Biochemist: A lone phenylalanine is the only aromatic residue at this site, which lies mostly on strands of an arginine repressor from Planctomycetota.

The target sequence is: MAATKVQRHRAIARLIAGAELHSQHELQRELAAQGIRTTQATLSRDLAELGVLKGAGGYRLQDGTPEPSGDALDALARRLLAGVEQAGNLVVLHTPPGQASALAVQLDRSSMRGVVGTIAGDDCVFVATRTASNAKELVRRLTVAASPARRKATA

The starting minibinder, 87 residues long, is: MSDEEEERERRRRRLRAKLRTMSSRLRVVRRRDRSGDDRFFNRKDDAFEYILKALKKVVDDEDGPRARRLLRLLERRFERFAERARQ

A model of the two together, with the target as the first chain:
Amino acid sequence: MAATKVQRHRAIARLIAGAELHSQHELQRELAAQGIRTTQATLSRDLAELGVLKGAGGYRLQDGTPEPSGDALDALARRLLAGVEQAGNLVVLHTPPGQASALAVQLDRSSMRGVVGTIAGDDCVFVATRTASNAKELVRRLTVAASPARRKATA
Amino acid sequence: MSDEEEERERRRRRLRAKLRTMSSRLRVVRRRDRSGDDRFFNRKDDAFEYILKALKKVVDDEDGPRARRLLRLLERRFERFAERARQ
């Protein structure tokens, strides 16, 4: 029996709240254990519709609107960033399918030091920086932005 | 030289040849951009230059699946970029 979207979304929310899940594969496995079969494409859309974020601590739910205290790049990375890797002055960002262009646009609009430009695939963004130190700082910023533990200095 | 070593070296040569071809095509795009006909290309060809340099190091330092994966992803975007430059 195929679960309705409402049933599937509720199951996803419960699983994410109750366990530390770090990949869509893990989430698919847990959903299958509950009798809910889905594809990676469907799950990616579900996570986006639910406002689920992935960070260093795994998936988490976001109640309400996007966080108003960060800039647009940080907010989008919190919502979309699935992974980051560095090769010298190249940073490769991984996103859910179809979401890479949105992140690339925000990187181009940002004032990140040393970013020369971006090249988006379907689920990845190549980010060119002028130096490896610029790339390292970009990785650090995006990793912090994707973390659920970010705290405001005065709030 | 063993068949496995020959195949690895053949794969390396193919990766390097692809990078050389993309570098050559990028130089053609950059000459058009410097003539001032289309300012849409100035940021993208800078990004491609840096990315190609980084991938050359990955190919030289690694001969494995990572270099092939990254190059395949980049090729799709580069073909679209280069086609637009011919218009």

How do they meet?

Structural biologist: Binder helices 2 and 3 cover that phenylalanine, F126, and the target's L90 and I119. Residues we mention from 85 upward are the target's; lower numbers are the binder's. All structures and outcomes here are computed predictions, not measurements.

Biochemist: What does A47->V + R69->W + L74->Q do to the starting design?

Structural biologist: The modelled interface deteriorates sharply. Originally, A47 in helix 2 and L74 in helix 3 touch target I119, while R69 pairs with target E85. Losing that charge and burying a polar group could both hurt, but the variant has no reliable placement to inspect.

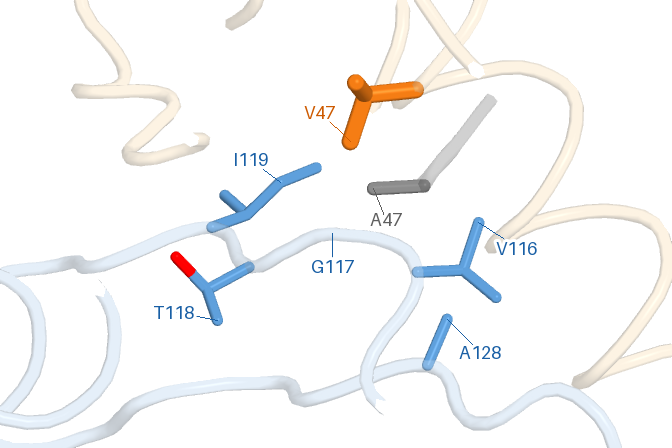
A47->V near target G117 and I119, with the old side chain gray, the new one orange and target residues blue. Each close-up shows one of several predicted models, with close polar atoms joined by dashes; the text goes by what most predictions agree on, which may be fewer bonds.

Biochemist: And F48->A + I51->V + R69->M?

Structural biologist: Again the modelled interface deteriorates greatly, leaving the pose uncertain. F48 and I51 both cover target I119, and both shrink while the salt bridge from R69 goes. Their separate effects are unknown.

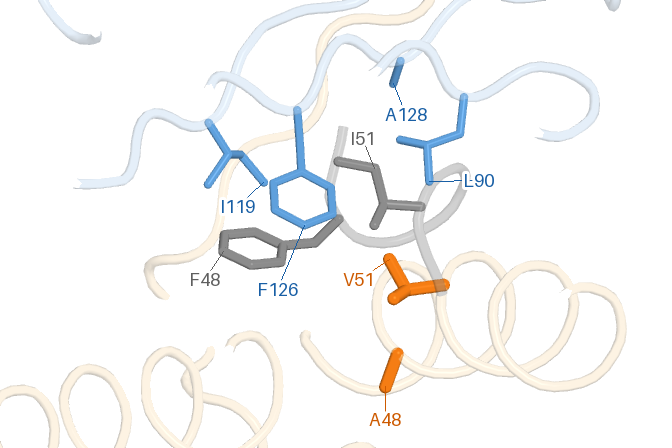
I51->V and F48->A, overlaid on the earlier pose, near target L90, I119 and F126.

Biochemist: What about A47->K + L73->A?

Structural biologist: The modelled interface deteriorates, with no dependable pose. Lysine may be too long and charged for alanine's spot against target G117 and I119, though the leucine touching C124 and F126 is shortened too.

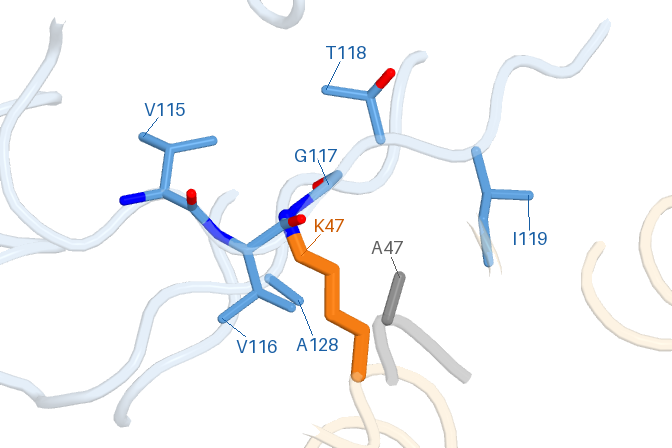
A47->K, overlaid on the earlier pose, beside target G117 and I119.

Biochemist: How does A47->I + R77->V fare?

Structural biologist: The modelled interface improves greatly, making this the running best. I47 still meets target G117 and I119. In helix 3, V77 gives up arginine's hydrogen bond to the A120 backbone but reaches F126. The binder shifts, bringing K44 against I119 and letting Y50 bond to the T129 backbone, while I51 leaves A128. Branched nonpolar side chains plausibly suit this patch, although neither change is isolated.

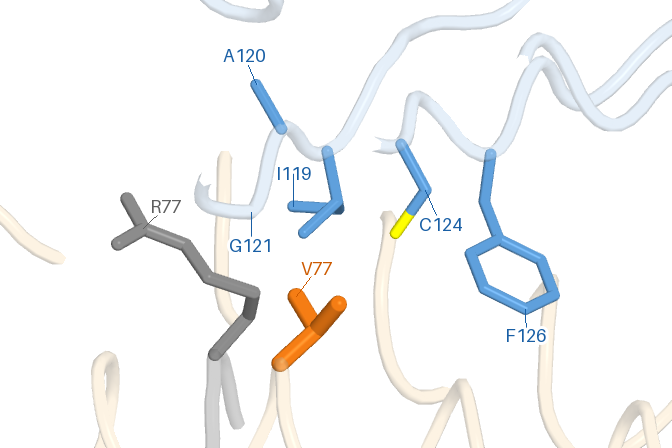
R77->V beside target I119, G121 and F126.

Biochemist: From there, what does Y50->E + L73->A give?

Structural biologist: A large deterioration of the modelled interface. Y50 lies against target V116, A128 and T129, hydrogen-bonding to N89 and the T129 backbone. Glutamate keeps only V116, while A73 retains F126 but loses C124. The missing tyrosine looks the likelier cause.

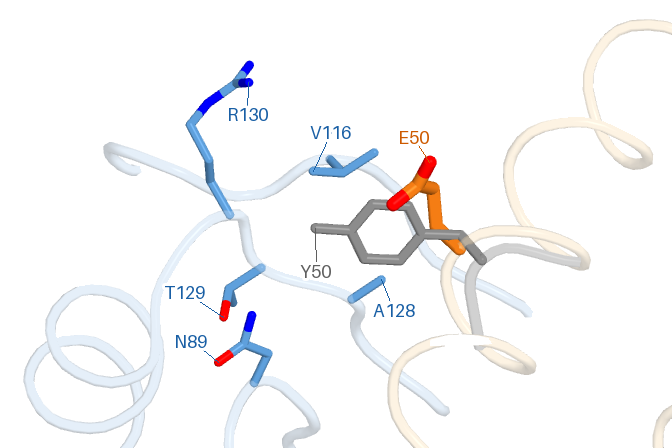
Y50->E among target N89, V116, A128 and T129.

Biochemist: Suppose the changes are K44->D + L55->A + R76->L?

Structural biologist: The modelled interface deteriorates severely, and the binder cannot be placed reliably. In the running best, K44 bonds to the target's T118 backbone, L55 grazes L90 and R76 pairs with D123. Aspartate cannot donate that hydrogen bond, nor leucine form that salt bridge, which may explain it.

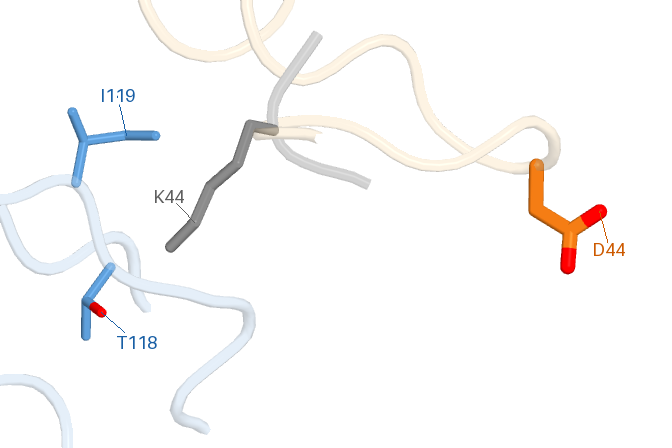
K44->D, overlaid on the earlier pose, near target T118 and I119.

Biochemist: And K44->A + E62->S + R69->M?

Structural biologist: This variant's modelled interface also deteriorates steeply, with no trustworthy pose. E62, in a loop, only brushes target A87 and G88, so losing K44's backbone bond and R69's pairing with E85 probably matters more.

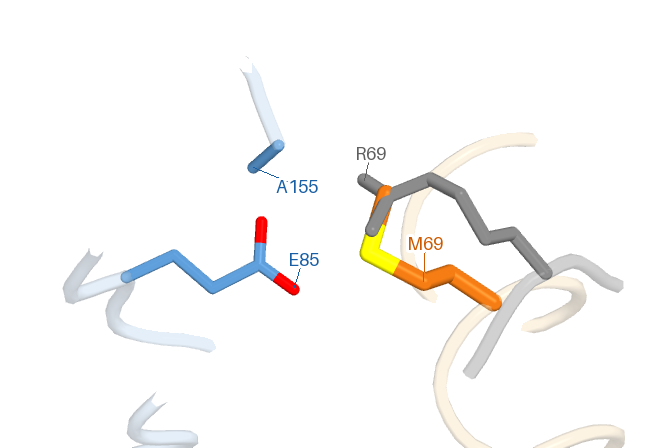
R69->M, overlaid on the earlier pose, near target E85.

Biochemist: What happens with A54->V + L55->W + L70->R?

Structural biologist: The modelled interface deteriorates heavily. A54 and L55 sit by target L90, and L70 rests on V92. Extra bulk and a charge could disrupt this nonpolar area, but the new pose is too uncertain to tell.

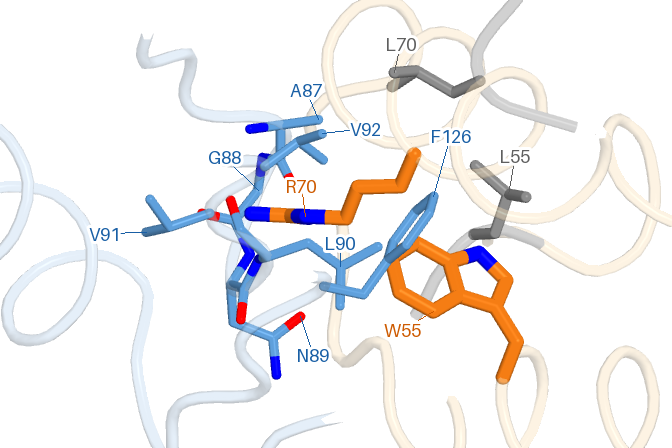
L70->R and L55->W, overlaid on the earlier pose, near target L90 and V92.

Biochemist: How about F48->W + R66->Y + L74->R?

Structural biologist: The modelled interface deteriorates markedly, and no convincing pose emerges. Beforehand, F48 touches target I119, R66 bonds to the Q86 backbone and L74 meets F126. Arginine may be costly to bury there, though either new ring could also interfere.

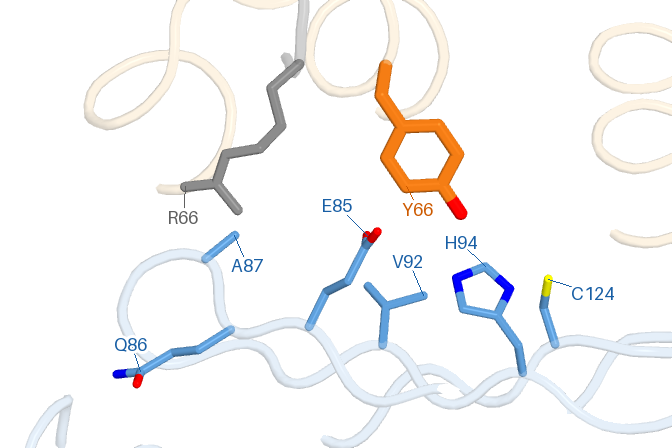
R66->Y beside target E85, Q86 and A87.

Biochemist: What comes of G36->R + I51->V + A54->S?

Structural biologist: The modelled interface improves, and all three changes carry forward. V51 keeps target L90, I119 and F126, while S54 stays on L90 and adds a hydrogen bond to N89. That bond may help, even as K44 slips off I119. Position 36, in helix 1, has no lasting target contact either way.

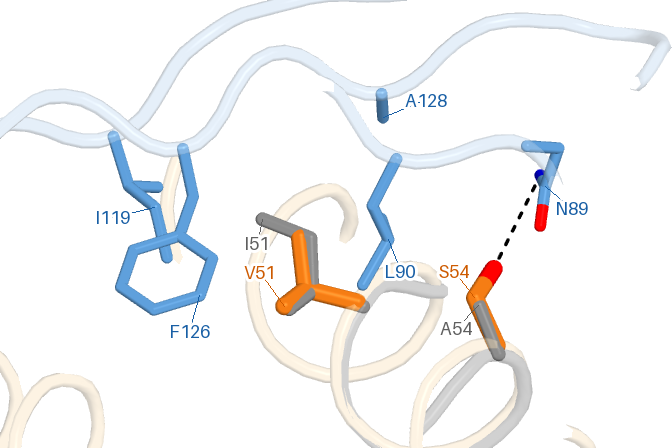
I51->V and A54->S near target N89, L90 and F126, with the old binder overlaid on the new pose.

Biochemist: And Y50->Q + L73->F on that design?

Structural biologist: The modelled interface deteriorates sharply, without a credible pose. Glutamine probably cannot replace tyrosine's ring across target V116, A128 and T129, and phenylalanine might crowd F126, where leucine fits.

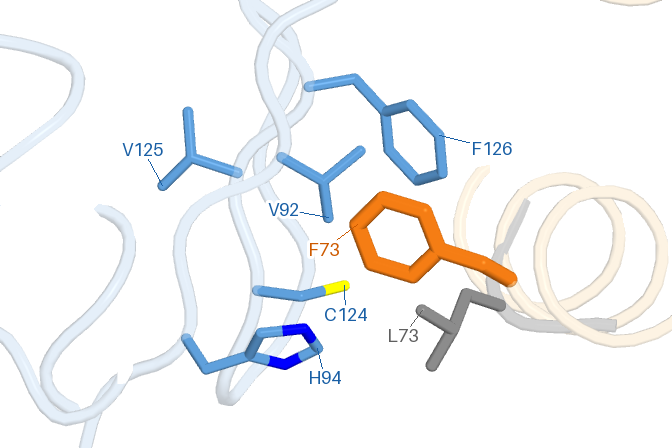
L73->F, overlaid on the earlier pose, near target C124 and F126.

Biochemist: What does D45->L + L73->A + R80->H do?

Structural biologist: It improves the modelled interface and becomes the running best. A73 still touches target F126, H80 keeps G121 but loses D122, and V77 gains C124. Neither residue at 45 makes steady contact, so the contacts don't clearly explain the gain. L73->A is tolerated here, suggesting that its partner changes drove the earlier losses.

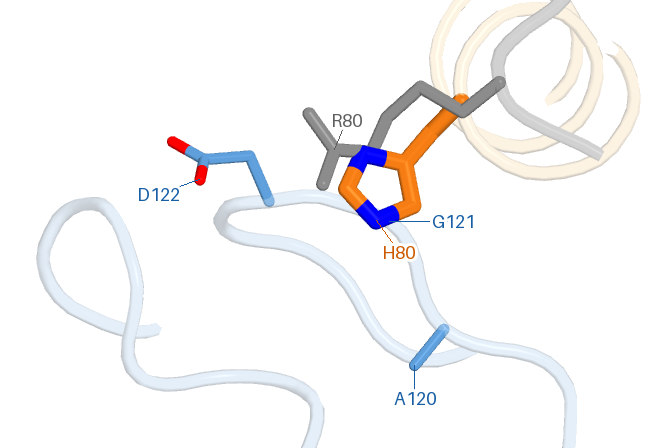
R80->H beside target A120, G121 and D122.

Biochemist: Where does F48->I + Y50->D + R69->E lead?

Structural biologist: The modelled interface deteriorates. I48 retains target I119, but D50 loses the T129 backbone bond and only skims V116 and A128. E69 puts a negative charge near E85, presumably turning attraction into repulsion. Elsewhere, K44 loses a bond to T118, V51 leaves I119 and V77 leaves C124.

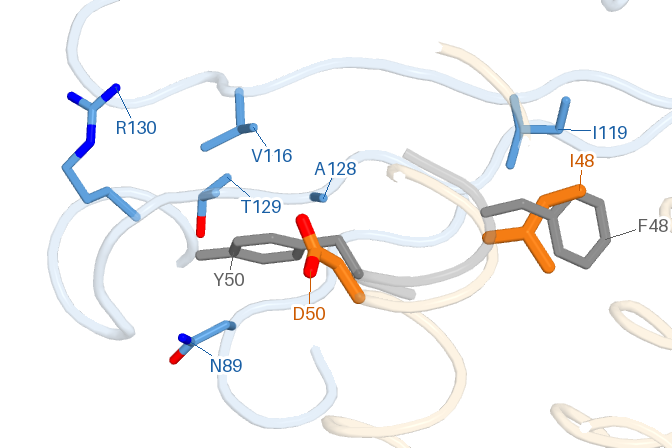
Y50->D and F48->I near target V116, I119, A128 and T129.

Biochemist: What about F48->H + K53->E + R66->H?

Structural biologist: The modelled interface is essentially unchanged, so the running best stays. H48 still covers target I119, and position 53 makes no steady contact. H66 keeps A87 and trades the E85 salt bridge and Q86 backbone bond for a hydrogen bond to E85, apparently an adequate substitute.

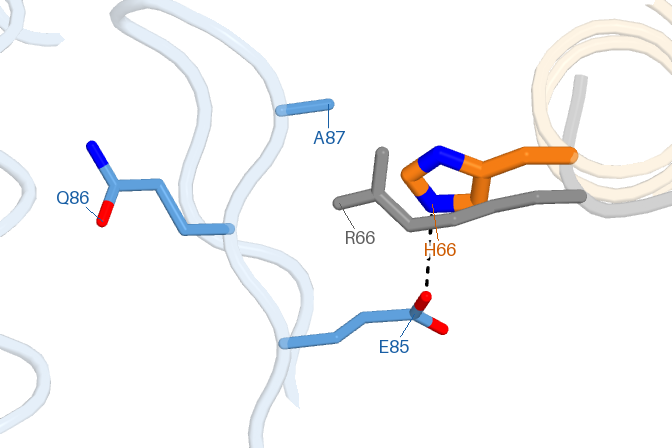
R66->H beside target E85, Q86 and A87.

Biochemist: And N42->D + K57->R?

Structural biologist: The modelled interface holds about level, and neither change is kept. Both helix 2 positions lack steady target contacts, and the new arginine merely grazes N89, which probably explains the indifference.

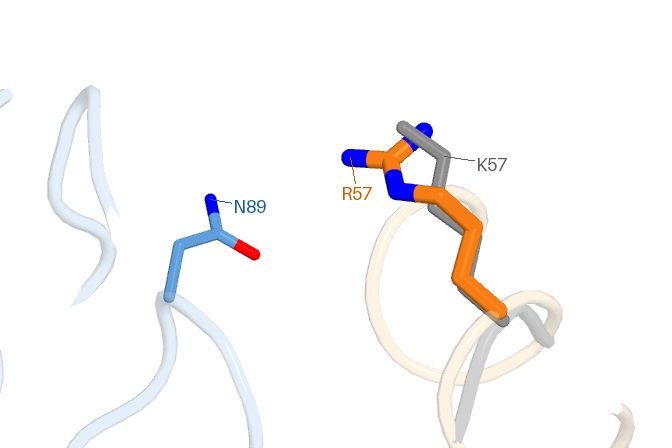
K57->R near target N89.

Biochemist: How does R66->L + L70->A + H80->N compare?

Structural biologist: It leaves the modelled interface much the same, and the running best stands. L66 keeps target A87 without arginine's polar bonds, A70 loses V92, and N80 only brushes the area around G121. Those lost contacts seem dispensable in this combination.

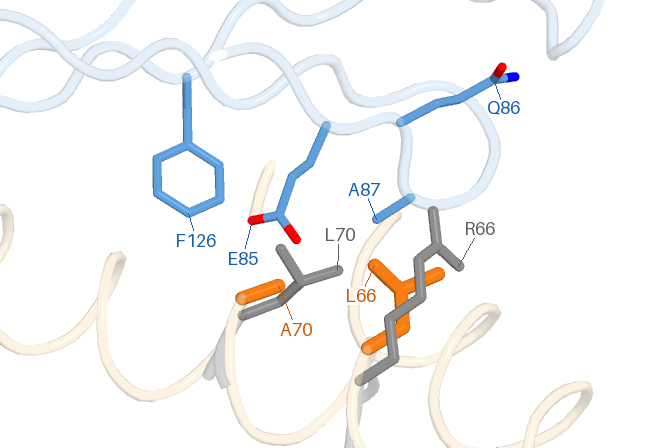
R66->L and L70->A near target E85, A87 and F126, with the old binder overlaid on the new pose.

Biochemist: What follows from K44->Q + S54->Y + V77->I?

Structural biologist: The modelled interface deteriorates. Q44 keeps the target's T118 backbone bond but loses lysine's other bond to T118 and its salt bridge with D108. Y54 lies against G88, N89 and L90 without serine's hydrogen bond, and V58 leaves A87. I77 touches the same residues as valine, so the lost polar bonds are the likelier cause.

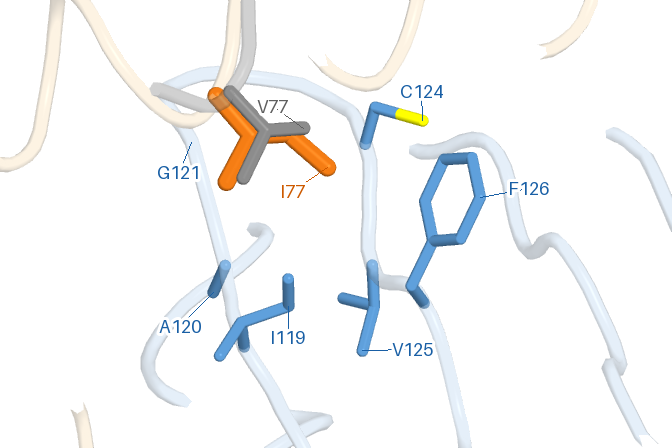
V77->I near target I119, C124 and F126, with the old binder overlaid on the new pose.

Biochemist: Which design is best overall?

Structural biologist: The one carrying G36->R + D45->L + A47->I + I51->V + A54->S + L73->A + R77->V + R80->H. Its modelled interface is confidently predicted and greatly improved over the start.

Its sequence is: MSDEEEERERRRRRLRAKLRTMSSRLRVVRRRDRSRDDRFFNRKLDIFEYVLKSLKKVVDDEDGPRARRLLRALERVFEHFAERARQ

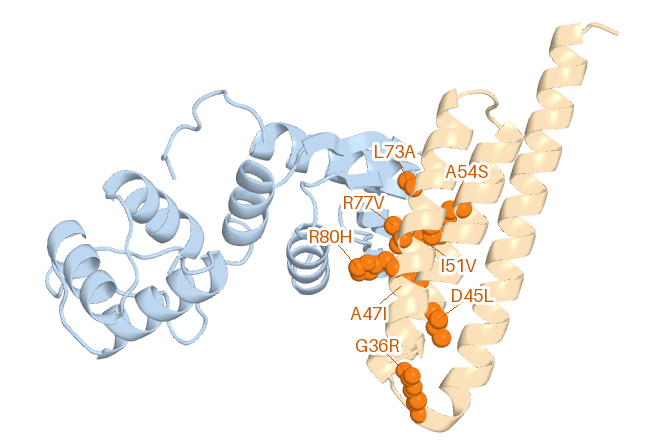
The whole final complex, with the target pale blue, the binder pale orange and side chains that differ from the start as orange spheres.

Biochemist: So what does this target want from a binder?

Structural biologist: The predictions favor branched nonpolar side chains, I47, V51 and V77, over the target's patch of L90, I119 and F126. Around that core they favor tyrosine at 50 reaching the T129 backbone, serine at 54 bonding to N89, and positive charges at 44, 69 and perhaps 76, facing D108, E85 and D123. Alanine suffices at 73, and positions 48, 66 and 80 allow some variety.

They disfavor replacing Y50 with a nonaromatic polar residue, removing or reversing those positive charges, putting charge at 47, 70 or 74, and adding bulk at 54 and 55. Since every variant combines changes, these preferences for single positions remain inferences.